Antibody mutations and predicted binding to a DUF5615 protein

The target is a bacterial DUF5615 domain-containing protein: MKPRFLLDENVSLNVQTQLKRLGNEIVVLAVGDPDAPSKGTQDPEILLWLEANDFILVTENRRTMPDHLTRHYEEGHFVPGILWIRPRTSLGRIVETLFQLWLSSEHEQFLHRNEFIP

The starting antibody Fv, numbered sequentially along each chain: VH: EVQLVQSGAEVKKPGASVKVSCKASGYTEHIYRKHWVRQAPGQGLEWIGGIIPFFGNTYYRRKFQGRVTMTADTSTSTVYMELSSLRSEDTAVYYCARLKRGKGKSKDNGDYWGQGTLVTVSS VL: DVQVTQSPSSLSASVGDRVTITCRSSQSYKSSYGKDAFSWYLHKPGKAPQLLIYDASTRASGVPDRFSGSGSGTDFTLTISSLQPEDFATYYCLQHDNNFVTFGQGTKVEIK

Here is the predicted structure of the unmutated complex.
Amino acid sequence: MKPRFLLDENVSLNVQTQLKRLGNEIVVLAVGDPDAPSKGTQDPEILLWLEANDFILVTENRRTMPDHLTRHYEEGHFVPGILWIRPRTSLGRIVETLFQLWLSSEHEQFLHRNEFIP
Amino acid sequence: EVQLVQSGAEVKKPGASVKVSCKASGYTEHIYRKHWVRQAPGQGLEWIGGIIPFFGNTYYRRKFQGRVTMTADTSTSTVYMELSSLRSEDTAVYYCARLKRGKGKSKDNGDYWGQGTLVTVSS
Amino acid sequence: DVQVTQSPSSLSASVGDRVTITCRSSQSYKSSYGKDAFSWYLHKPGKAPQLLIYDASTRASGVPDRFSGSGSGTDFTLTISSLQPEDFATYYCLQHDNNFVTFGQGTKVEIK
């Protein structure tokens, strides 16, 4: 199974558009999409959604999500994986990195994984 | 099985610092907050603070703010607690722990404690 | 800082007695799934603390049925329905909040 990505609310939608252009078969949702969490969904609910729907999160939210993630695990939950965008990473670098990860990896390899990208 | 293994006992003079280590076994341990708890002779359990190893986020009990520093080295799965300006009342057994907060369905959702590290502060 | 007041500080009881220990916290905290994030621990000299109860009332794995937790909000109770010789220990309650943890002062239970 190839990686399935959810883009957090503040990640540019151009990332989704450019990634789909590189591979139409790539599963990438954004917060606010019909089949994704609605905009304004709080961190704990995002984490529960990821667990229930088996999606890897791509996020810039290093302010609040780390505390919610540790509590999510302490309460006996998990996530399929999280990719943490480093500050001031260009859109092109984000897209290239996600595409290379999609090419080189299987979805299951991200389980419990936390990685800064690029 | 998660194991938390702490560094050995220490004897320090007042005014010195001590750094206690806690090595965690397990792939997911970089996500779980590690807590530091102490017990002085004849006293109850006292929470000092905690750290999220992957991110380095720390939270300290106000009483220890300014004297405690917690750090993590994710490459060795080890967290550290350093307590400075030691006093005789800092003599205690220091524990690191991973604390269960809820039921959940994860197989790894447990309460785990290190063996404890005796720190003795005497002149 | 959250304050947690535990009582009594000590008690003496005989094997078979019902023992009740109480805690009151200065603040209420609910977990992300709506349970009180409140726990009870047993601590014996020379050993690490042992979790007895989490979520206010849920027994941890392997904990005997004689231990029960109750309460909600800011008021919590640990009950030992029939005290056994191995229950001689100090008991602590613990309140989780978002990022902090607060222990009660402890209750030393002595067997007469």
């Amino acid at each position: 199974m190839k990686p399935r990505f959810l883009l957090d609310e503040n990640v540019s939608l151009n990332v989704q558009t450019q990634l789909k252009r590189l591979g139409n078969e790539i599963v990438v949702l954004a917060v606010g999409d019909p089949d994704a969490p609605s905009k304004g969904t709080q961190d704990p609910e995002i984490l529960l959604w990821l667990e229930a729907n088996d999606f890897i999160l791509v996020t810039e939210n290093r302010r609040t999500m780390p505390d919610h993630l540790t509590r999510h695990y302490e309460e006996g939950h998990f996530v399929p994986g999280i990719l943490w965008i480093r500050p001031r990473t260009s859109l092109g670098r984000i897209v290239e990195t996600l595409f290379q990860l999609w090419l080189s990896s299987e979805h299951e390899q991200f389980l419990h994984r936390n990685e800064f990208i690029p | 099985e998660v194991q938390l293994v702490q560094s050995g006992a220490e004897v320090k003079k007042p005014g010195a610092s001590v750094k206690v280590s806690c090595k965690a076994s397990g792939y997911t341990e970089h996500i779980y907050r590690k807590h530091w708890v102490r017990q002085a002779p004849g006293q109850g359990l006292e929470w000092i603070g905690g750290i999220i190893p992957f991110f380095g986020n720390t939270y300290y009990r106000r009483k220890f703010q300014g004297r405690v520093t917690m750090t993590a080295d994710t490459s060795t799965s080890t967290v550290y607690m350093e307590l400075s300006s030691l006093r005789s009342e800092d003599t205690a057994v220091y524990y690191c722990a991973r604390l269960k907060r809820g039921k959940g369905k994860s197989k790894d959702n447990g309460d785990y404690w290190g063996q404890g590290t005796l720190v003795t502060v005497s002149s | 800082d959250v304050q947690v007041t535990q009582s009594p500080s000590s008690l003496s009881a005989s094997v078979g007695d019902r023992v009740t220990i109480t805690c009151r916290s200065s603040q209420s905290y609910k977990s992300s799934y709506g349970k009180d994030a409140f726990s009870w621990y047993l601590h014996k000299p020379g050993k690490a603390p042992q979790l007895l109860i989490y979520d206010a009332s849920t027994r941890a794995s392997g904990v005997p049925d004689r231990f029960s937790g109750s309460g909600s909000g800011t008021d919590f109770t640990l009950t030992i329905s029939s005290l056994q010789p191995e229950d001689f220990a100090t008991y602590y309650c613990l309140q989780h909040d978002n990022n902090f943890v607060t222990f009660g002062q402890g209750t030393k239970v002595e067997i007469k």

All structures and binding outcomes here are computed predictions, and none comes from an assay.

1. Is predicted binding diminished when VH threonine 28 is mutated to asparagine? In the starting design, this CDR-H1 residue rests against target His112. Result: Yes, predicted binding is diminished, and threonine stays. Asparagine still touches target His112, but nearby VH Ile31 no longer does. The branched threonine may help hold the loop against that histidine.

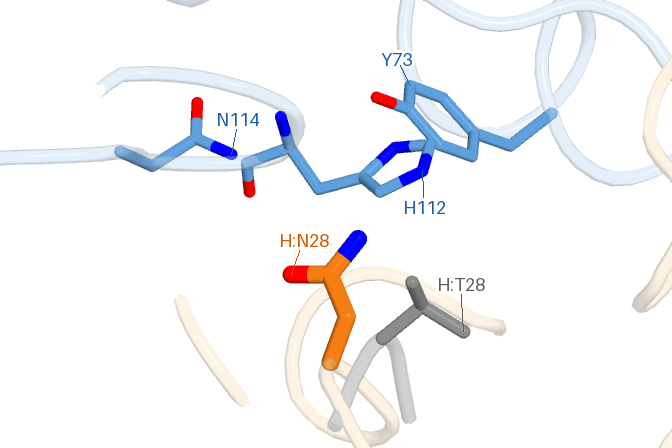
VH threonine 28 to asparagine, with the old side chain gray, the new one orange, and target Tyr73, His112 and Asn114 blue. These views use one predicted model apiece and draw its polar contacts as dashes; a bond that most other predictions lack is treated as absent in the text.

2. In your opinion, does VH lysine 103 to serine push computed affinity up or down? This CDR-H3 lysine only grazes target Glu75. Result: Up, in the prediction, and the mutation is carried forward. Serine makes just as little contact, but VH Arg101 now lies against target Glu75 and forms a salt bridge with it. Removing a neighboring positive charge may free the arginine to engage this glutamate.

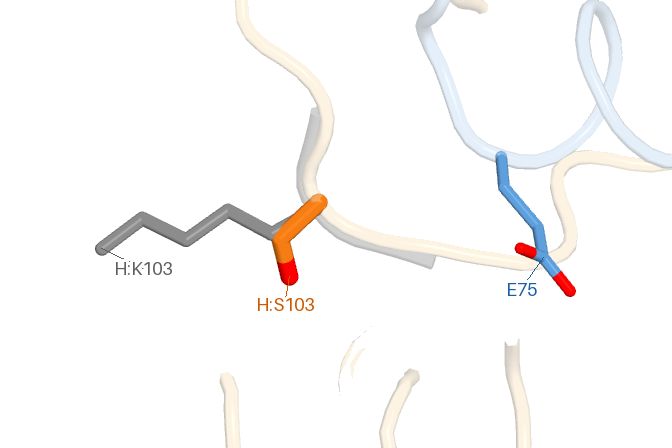
VH lysine 103 to serine, shown with target Glu75.

3. What would you expect from VH histidine 30 to alanine? The histidine, in CDR-H1, makes only glancing contact with target His112 and Asn114. Result: Expect weaker binding, so histidine is kept. Alanine has no lasting target contact. Although VH Arg33 and VH Gly102 gain contacts with target Glu74, VH Ile31 loses target His112 and VH Arg33 loses its backbone hydrogen bond to target Thr70. The histidine probably helps position its loop.

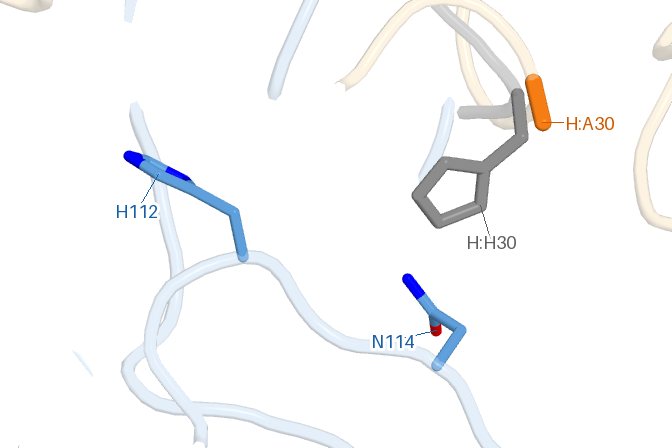
VH histidine 30 to alanine, shown with target His112 and Asn114.

4. Which is predicted to bind more strongly, the VH serine 106 to asparagine variant or the best design so far? This CDR-H3 serine sits against target Gly76, and their backbones share a hydrogen bond. Result: The variant is predicted to be stronger and becomes the best design so far. Asparagine keeps those contacts, reaches target His77 and Phe78, and hydrogen bonds to the His77 backbone. Backbone pairing also shifts and extends, with VH Gly102, Ser103 and Gly104 bonding to target Glu74, Glu75 and Gly76, respectively. The short amide seems to anchor the loop at the end of the target helix.

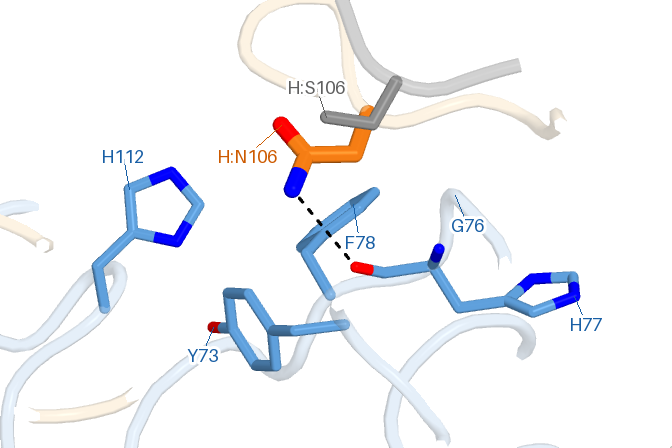
VH serine 106 to asparagine, shown with target Gly76, His77 and Phe78.

5. If VH phenylalanine 55 were mutated to glutamine, would modelled binding suffer? Its ring projects from CDR-H2 onto target Pro66 and Trp84. Result: Yes, predicted binding suffers greatly, and the variant is dropped. Glutamine still touches target Pro66 and adds a hydrogen bond to the backbone of target Arg62, but loses the tryptophan. A polar bond apparently cannot replace an aromatic ring on this hydrophobic patch.

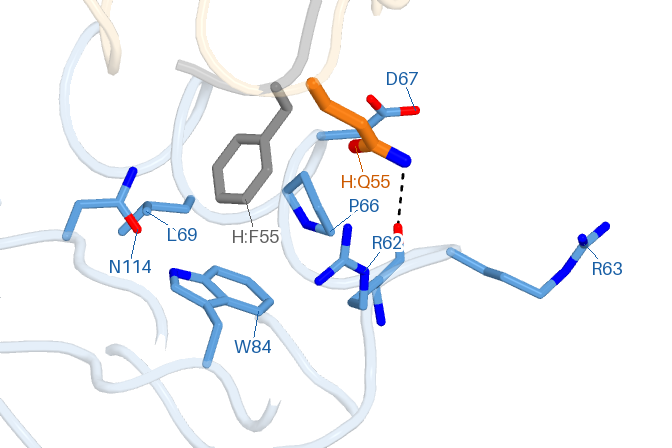
VH phenylalanine 55 to glutamine, shown with target Arg62, Pro66 and Trp84.

6. What is the impact of VH asparagine 106 to arginine on predicted binding strength? The asparagine touches target Gly76, His77 and Phe78, bonding to the backbones of the first two. Result: Computed binding strength decreases, so asparagine stays. Arginine touches the same residues and hydrogen bonds to target His112, but gives up those backbone bonds, while VH Ser103 and Gly104 lose theirs too. The longer side chain likely draws the loop out of alignment.

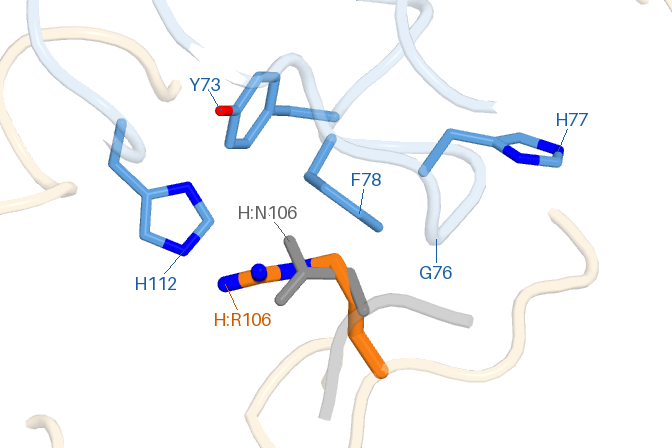
VH asparagine 106 to arginine, shown with target Gly76, His77, Phe78 and His112.

7. Is predicted binding diminished in the VH arginine 33 to glutamate variant? This CDR-H1 arginine makes a backbone hydrogen bond to target Thr70 and sits near the similarly charged target Arg71. Result: Yes, modelled binding is diminished, and arginine remains. Glutamate forms a salt bridge with target Arg71 but lies near the negative target Glu74, and the Thr70 bond disappears. VH Ile52, Asn57 and Tyr59 also lose contacts with target Asp67. Reversing the charge seems to trade one repulsion for another while unsettling CDR-H2.

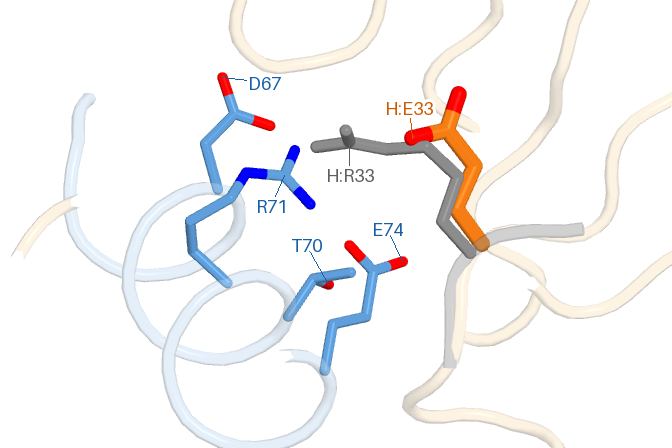
VH arginine 33 to glutamate, shown with target Asp67, Thr70, Arg71 and Glu74.

8. Would you say VH lysine 105 to arginine moves computed affinity up or down? This CDR-H3 lysine leans on target Phe78 and pairs backbone to backbone with target Gly76. Result: Neither direction, the prediction suggests, and lysine is retained. Arginine preserves both interactions and adds a hydrogen bond to the backbone of target Glu51. The contacts common to both residues probably matter more than the extra bond.

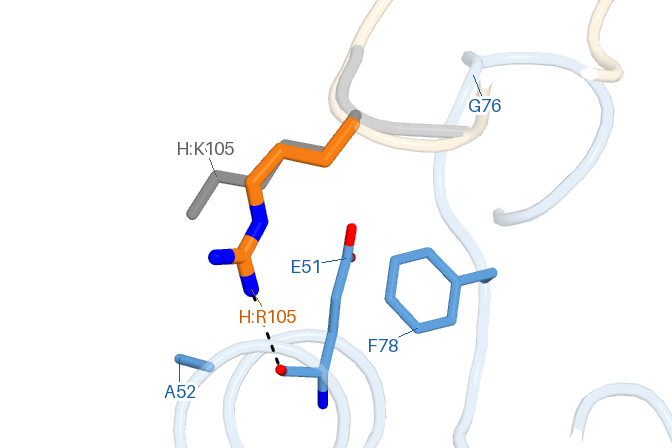
VH lysine 105 to arginine, shown with target Glu51, Gly76 and Phe78.

9. What would you expect if VH arginine 101 were mutated to glutamine? This CDR-H3 arginine has salt bridges to target Glu74 and Glu75 and a backbone bond to the former, though it also adjoins the positive target Arg71. Result: Expect weaker binding; the mutation is not kept. Glutamine hydrogen bonds to target Glu74 but forms no salt bridges and no longer touches target Arg71 or Glu75. Arginine's reach and attraction to the glutamates appear to outweigh the nearby repulsion.

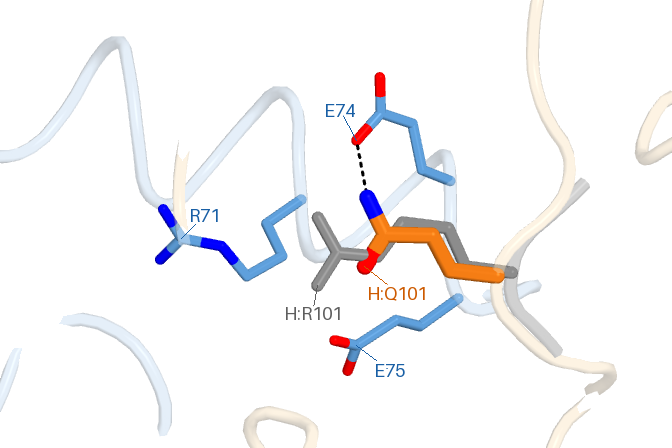
VH arginine 101 to glutamine, shown with target Arg71, Glu74 and Glu75.

10. How does VH histidine 35 to leucine rank against the best design so far? This CDR-H1 histidine just brushes target Glu74. Result: The best design so far is predicted to bind more strongly and stands. Leucine makes no consistent target contact, and VH Ser103 and Gly104 lose their backbone bonds to target Glu75 and Gly76. The histidine may act indirectly, by supporting the shape of CDR-H3.

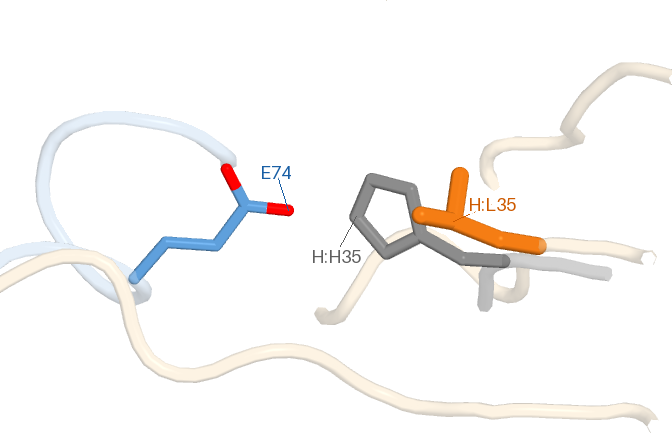
VH histidine 35 to leucine, shown with target Glu74.

11. Would predicted binding suffer with VH glycine 104 to arginine? The backbone of this CDR-H3 glycine hydrogen bonds to that of target Gly76. Result: Yes, modelled binding suffers badly, and glycine stays. Arginine touches target His77 but loses the backbone bond, and CDR-H1 contacts are rearranged. Glycine plausibly permits a close approach or a backbone bend that a large residue cannot manage.

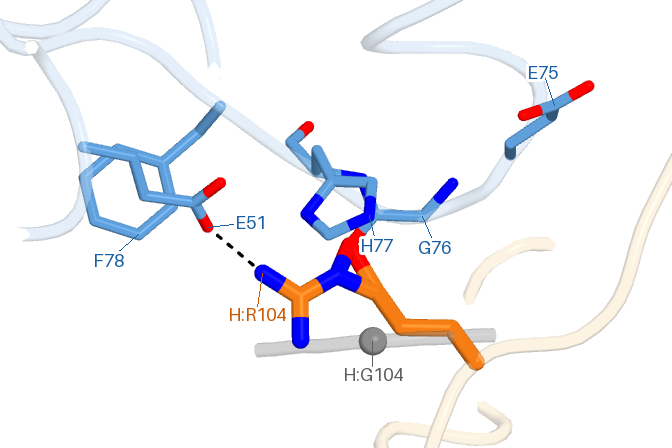
VH glycine 104 to arginine, shown with target Glu75, Gly76 and His77.

12. How does VL serine 31 to histidine affect computed binding strength? This CDR-L1 serine lies against target Glu75. Result: Predicted binding strength decreases sharply, so serine is kept. Histidine still touches that glutamate, but VH Gly104 and Arg33 lose their backbone bonds to target Gly76 and Thr70, respectively. The local contact does not explain so large a drop, though the bulkier ring may shift how the Fv sits.

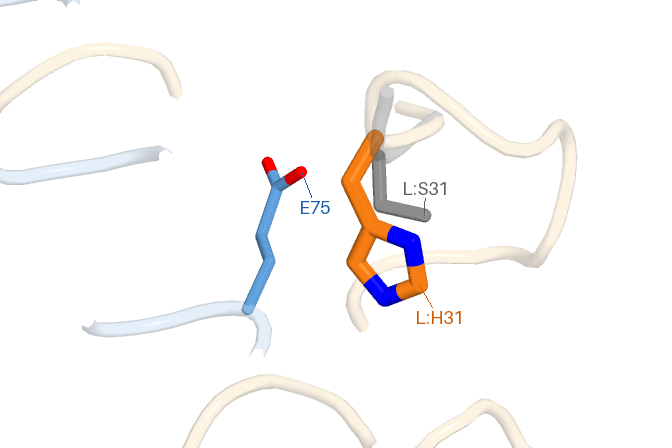
VL serine 31 to histidine, shown with target Glu75.

13. Is modelled binding diminished by VL asparagine 98 to aspartate? This CDR-L3 residue touches target Arg71 and makes a backbone hydrogen bond to it. Result: No, predicted binding is about the same, and asparagine remains. Aspartate repeats both contacts, while VL Ser32 gains one with target Pro44. The new charge forms no salt bridge with the arginine, which may be why it adds nothing.

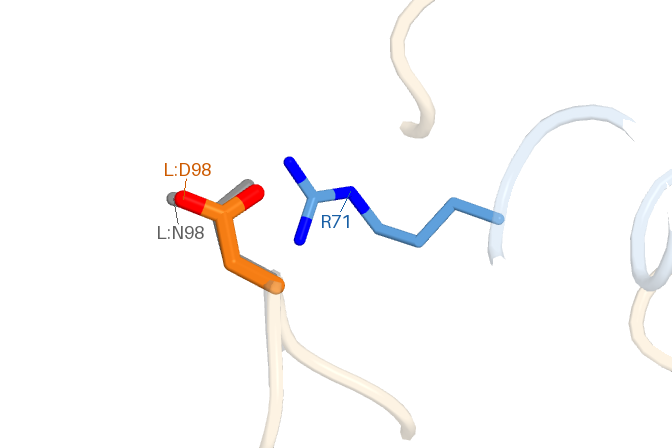
VL asparagine 98 to aspartate, shown with target Arg71.

14. Do you think VH asparagine 106 to tyrosine pushes predicted affinity up or down? The asparagine lies along target Gly76, His77 and Phe78 and bonds to the Gly76 and His77 backbones. Result: Far down, as computed, and the variant is set aside. Tyrosine keeps the bond to target Gly76 and adds one to target His112, but loses the bond to target His77. VH Gly102 and Ser103 lose their backbone pairing too. As with arginine here, a large side chain seems to reach target His112 at the expense of the loop's fit.

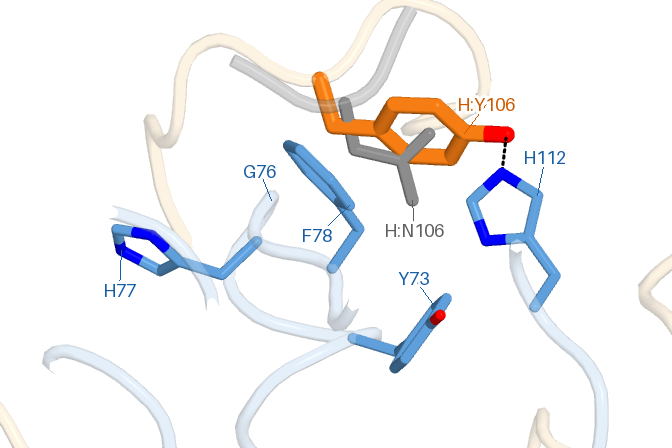
VH asparagine 106 to tyrosine, shown with target Gly76, His77, Phe78 and His112.

15. What would you expect of VH glycine 102 to tyrosine? This CDR-H3 glycine shares a backbone hydrogen bond with target Glu74. Result: Expect much weaker binding; glycine is retained. Tyrosine keeps the bond and adds contact with target Glu75. Elsewhere some contacts form, but VH Ile31 parts from target Leu69 and VH Arg33 loses its backbone bond to target Thr70. Making room for the ring may displace neighboring CDR-H1.

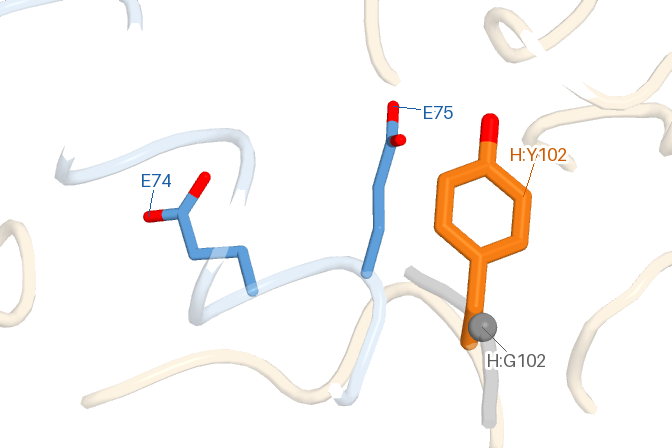
VH glycine 102 to tyrosine, shown with target Glu74 and Glu75.

16. Which ranks higher for predicted binding, VL serine 32 to aspartate or the best design so far? This CDR-L1 serine hydrogen bonds to target Glu75 through both backbone and side chain. Result: The variant appears stronger in the prediction and is carried forward. Aspartate exchanges those bonds for a salt bridge with target Arg71 and contact with target Pro44. VL Ser31 now hydrogen bonds to target Glu75 and VL Tyr33 to the target Pro44 backbone, while VL Asn98 releases target Arg71. The charge pair and the new neighboring bonds probably outweigh the losses.

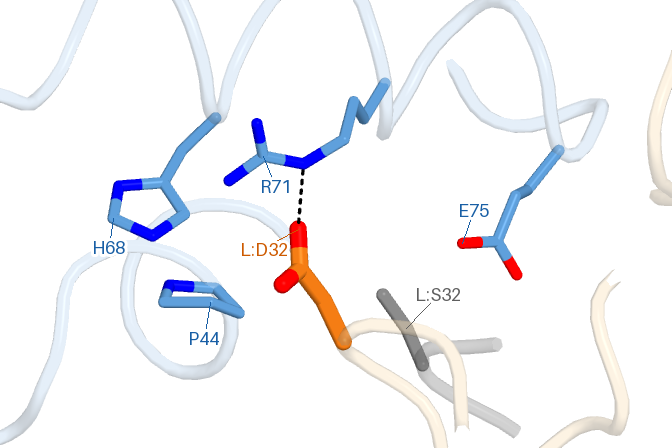
VL serine 32 to aspartate, shown with target Pro44, Arg71 and Glu75.

17. If VL asparagine 99 were mutated to methionine, would modelled binding suffer? This CDR-L3 asparagine hydrogen bonds to target Arg71. Result: No, predicted binding holds steady, and the mutation is not adopted. Methionine gives up the bond and instead lies across target Asp67, Thr70 and Arg71. The broader contact may roughly offset the lost polar interaction.

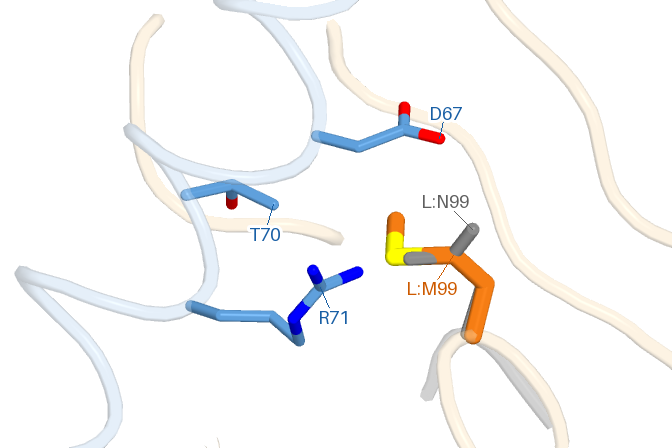
VL asparagine 99 to methionine, shown with target Asp67, Thr70 and Arg71.

The best design overall combines VH lysine 103 to serine, VH serine 106 to asparagine and VL serine 32 to aspartate. It is predicted to bind far better than the starting design, and its interface is modelled with confidence.

Its sequence: VH: EVQLVQSGAEVKKPGASVKVSCKASGYTEHIYRKHWVRQAPGQGLEWIGGIIPFFGNTYYRRKFQGRVTMTADTSTSTVYMELSSLRSEDTAVYYCARLKRGSGKNKDNGDYWGQGTLVTVSS VL: DVQVTQSPSSLSASVGDRVTITCRSSQSYKSDYGKDAFSWYLHKPGKAPQLLIYDASTRASGVPDRFSGSGSGTDFTLTISSLQPEDFATYYCLQHDNNFVTFGQGTKVEIK

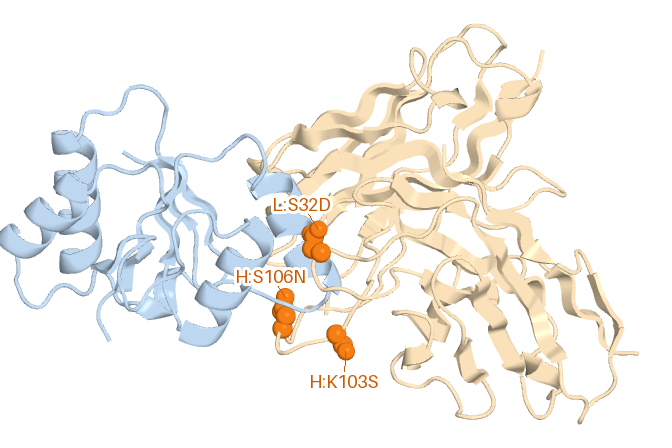
The whole final complex, with the target pale blue, the binder pale orange, and side chains that differ from the start as orange spheres.

What does this target want from a binder? The predictions favor a CDR-H3 whose backbone pairs with target Glu74 through Gly76. That is best served by glycine at VH 102 and 104, serine over lysine at VH 103, and asparagine at VH 106 to reach the target His77 backbone. They also favor an aromatic ring at VH 55 against target Pro66 and Trp84, arginines at VH 33 and 101 near target Glu74, and aspartate at VL 32 facing target Arg71. Placement of that negative charge matters, since it brings no predicted gain at VL 98 and a loss at VH 33.

The predictions disfavor bulky residues at VH 102, 104 and 106 and at VL 31, as well as a polar replacement for VH Phe55. They also favor leaving VH Thr28, His30 and His35 in place, modest as their direct contacts are. Across these variants, a new side-chain contact seldom makes up for disturbing the backbone pairing of CDR-H3.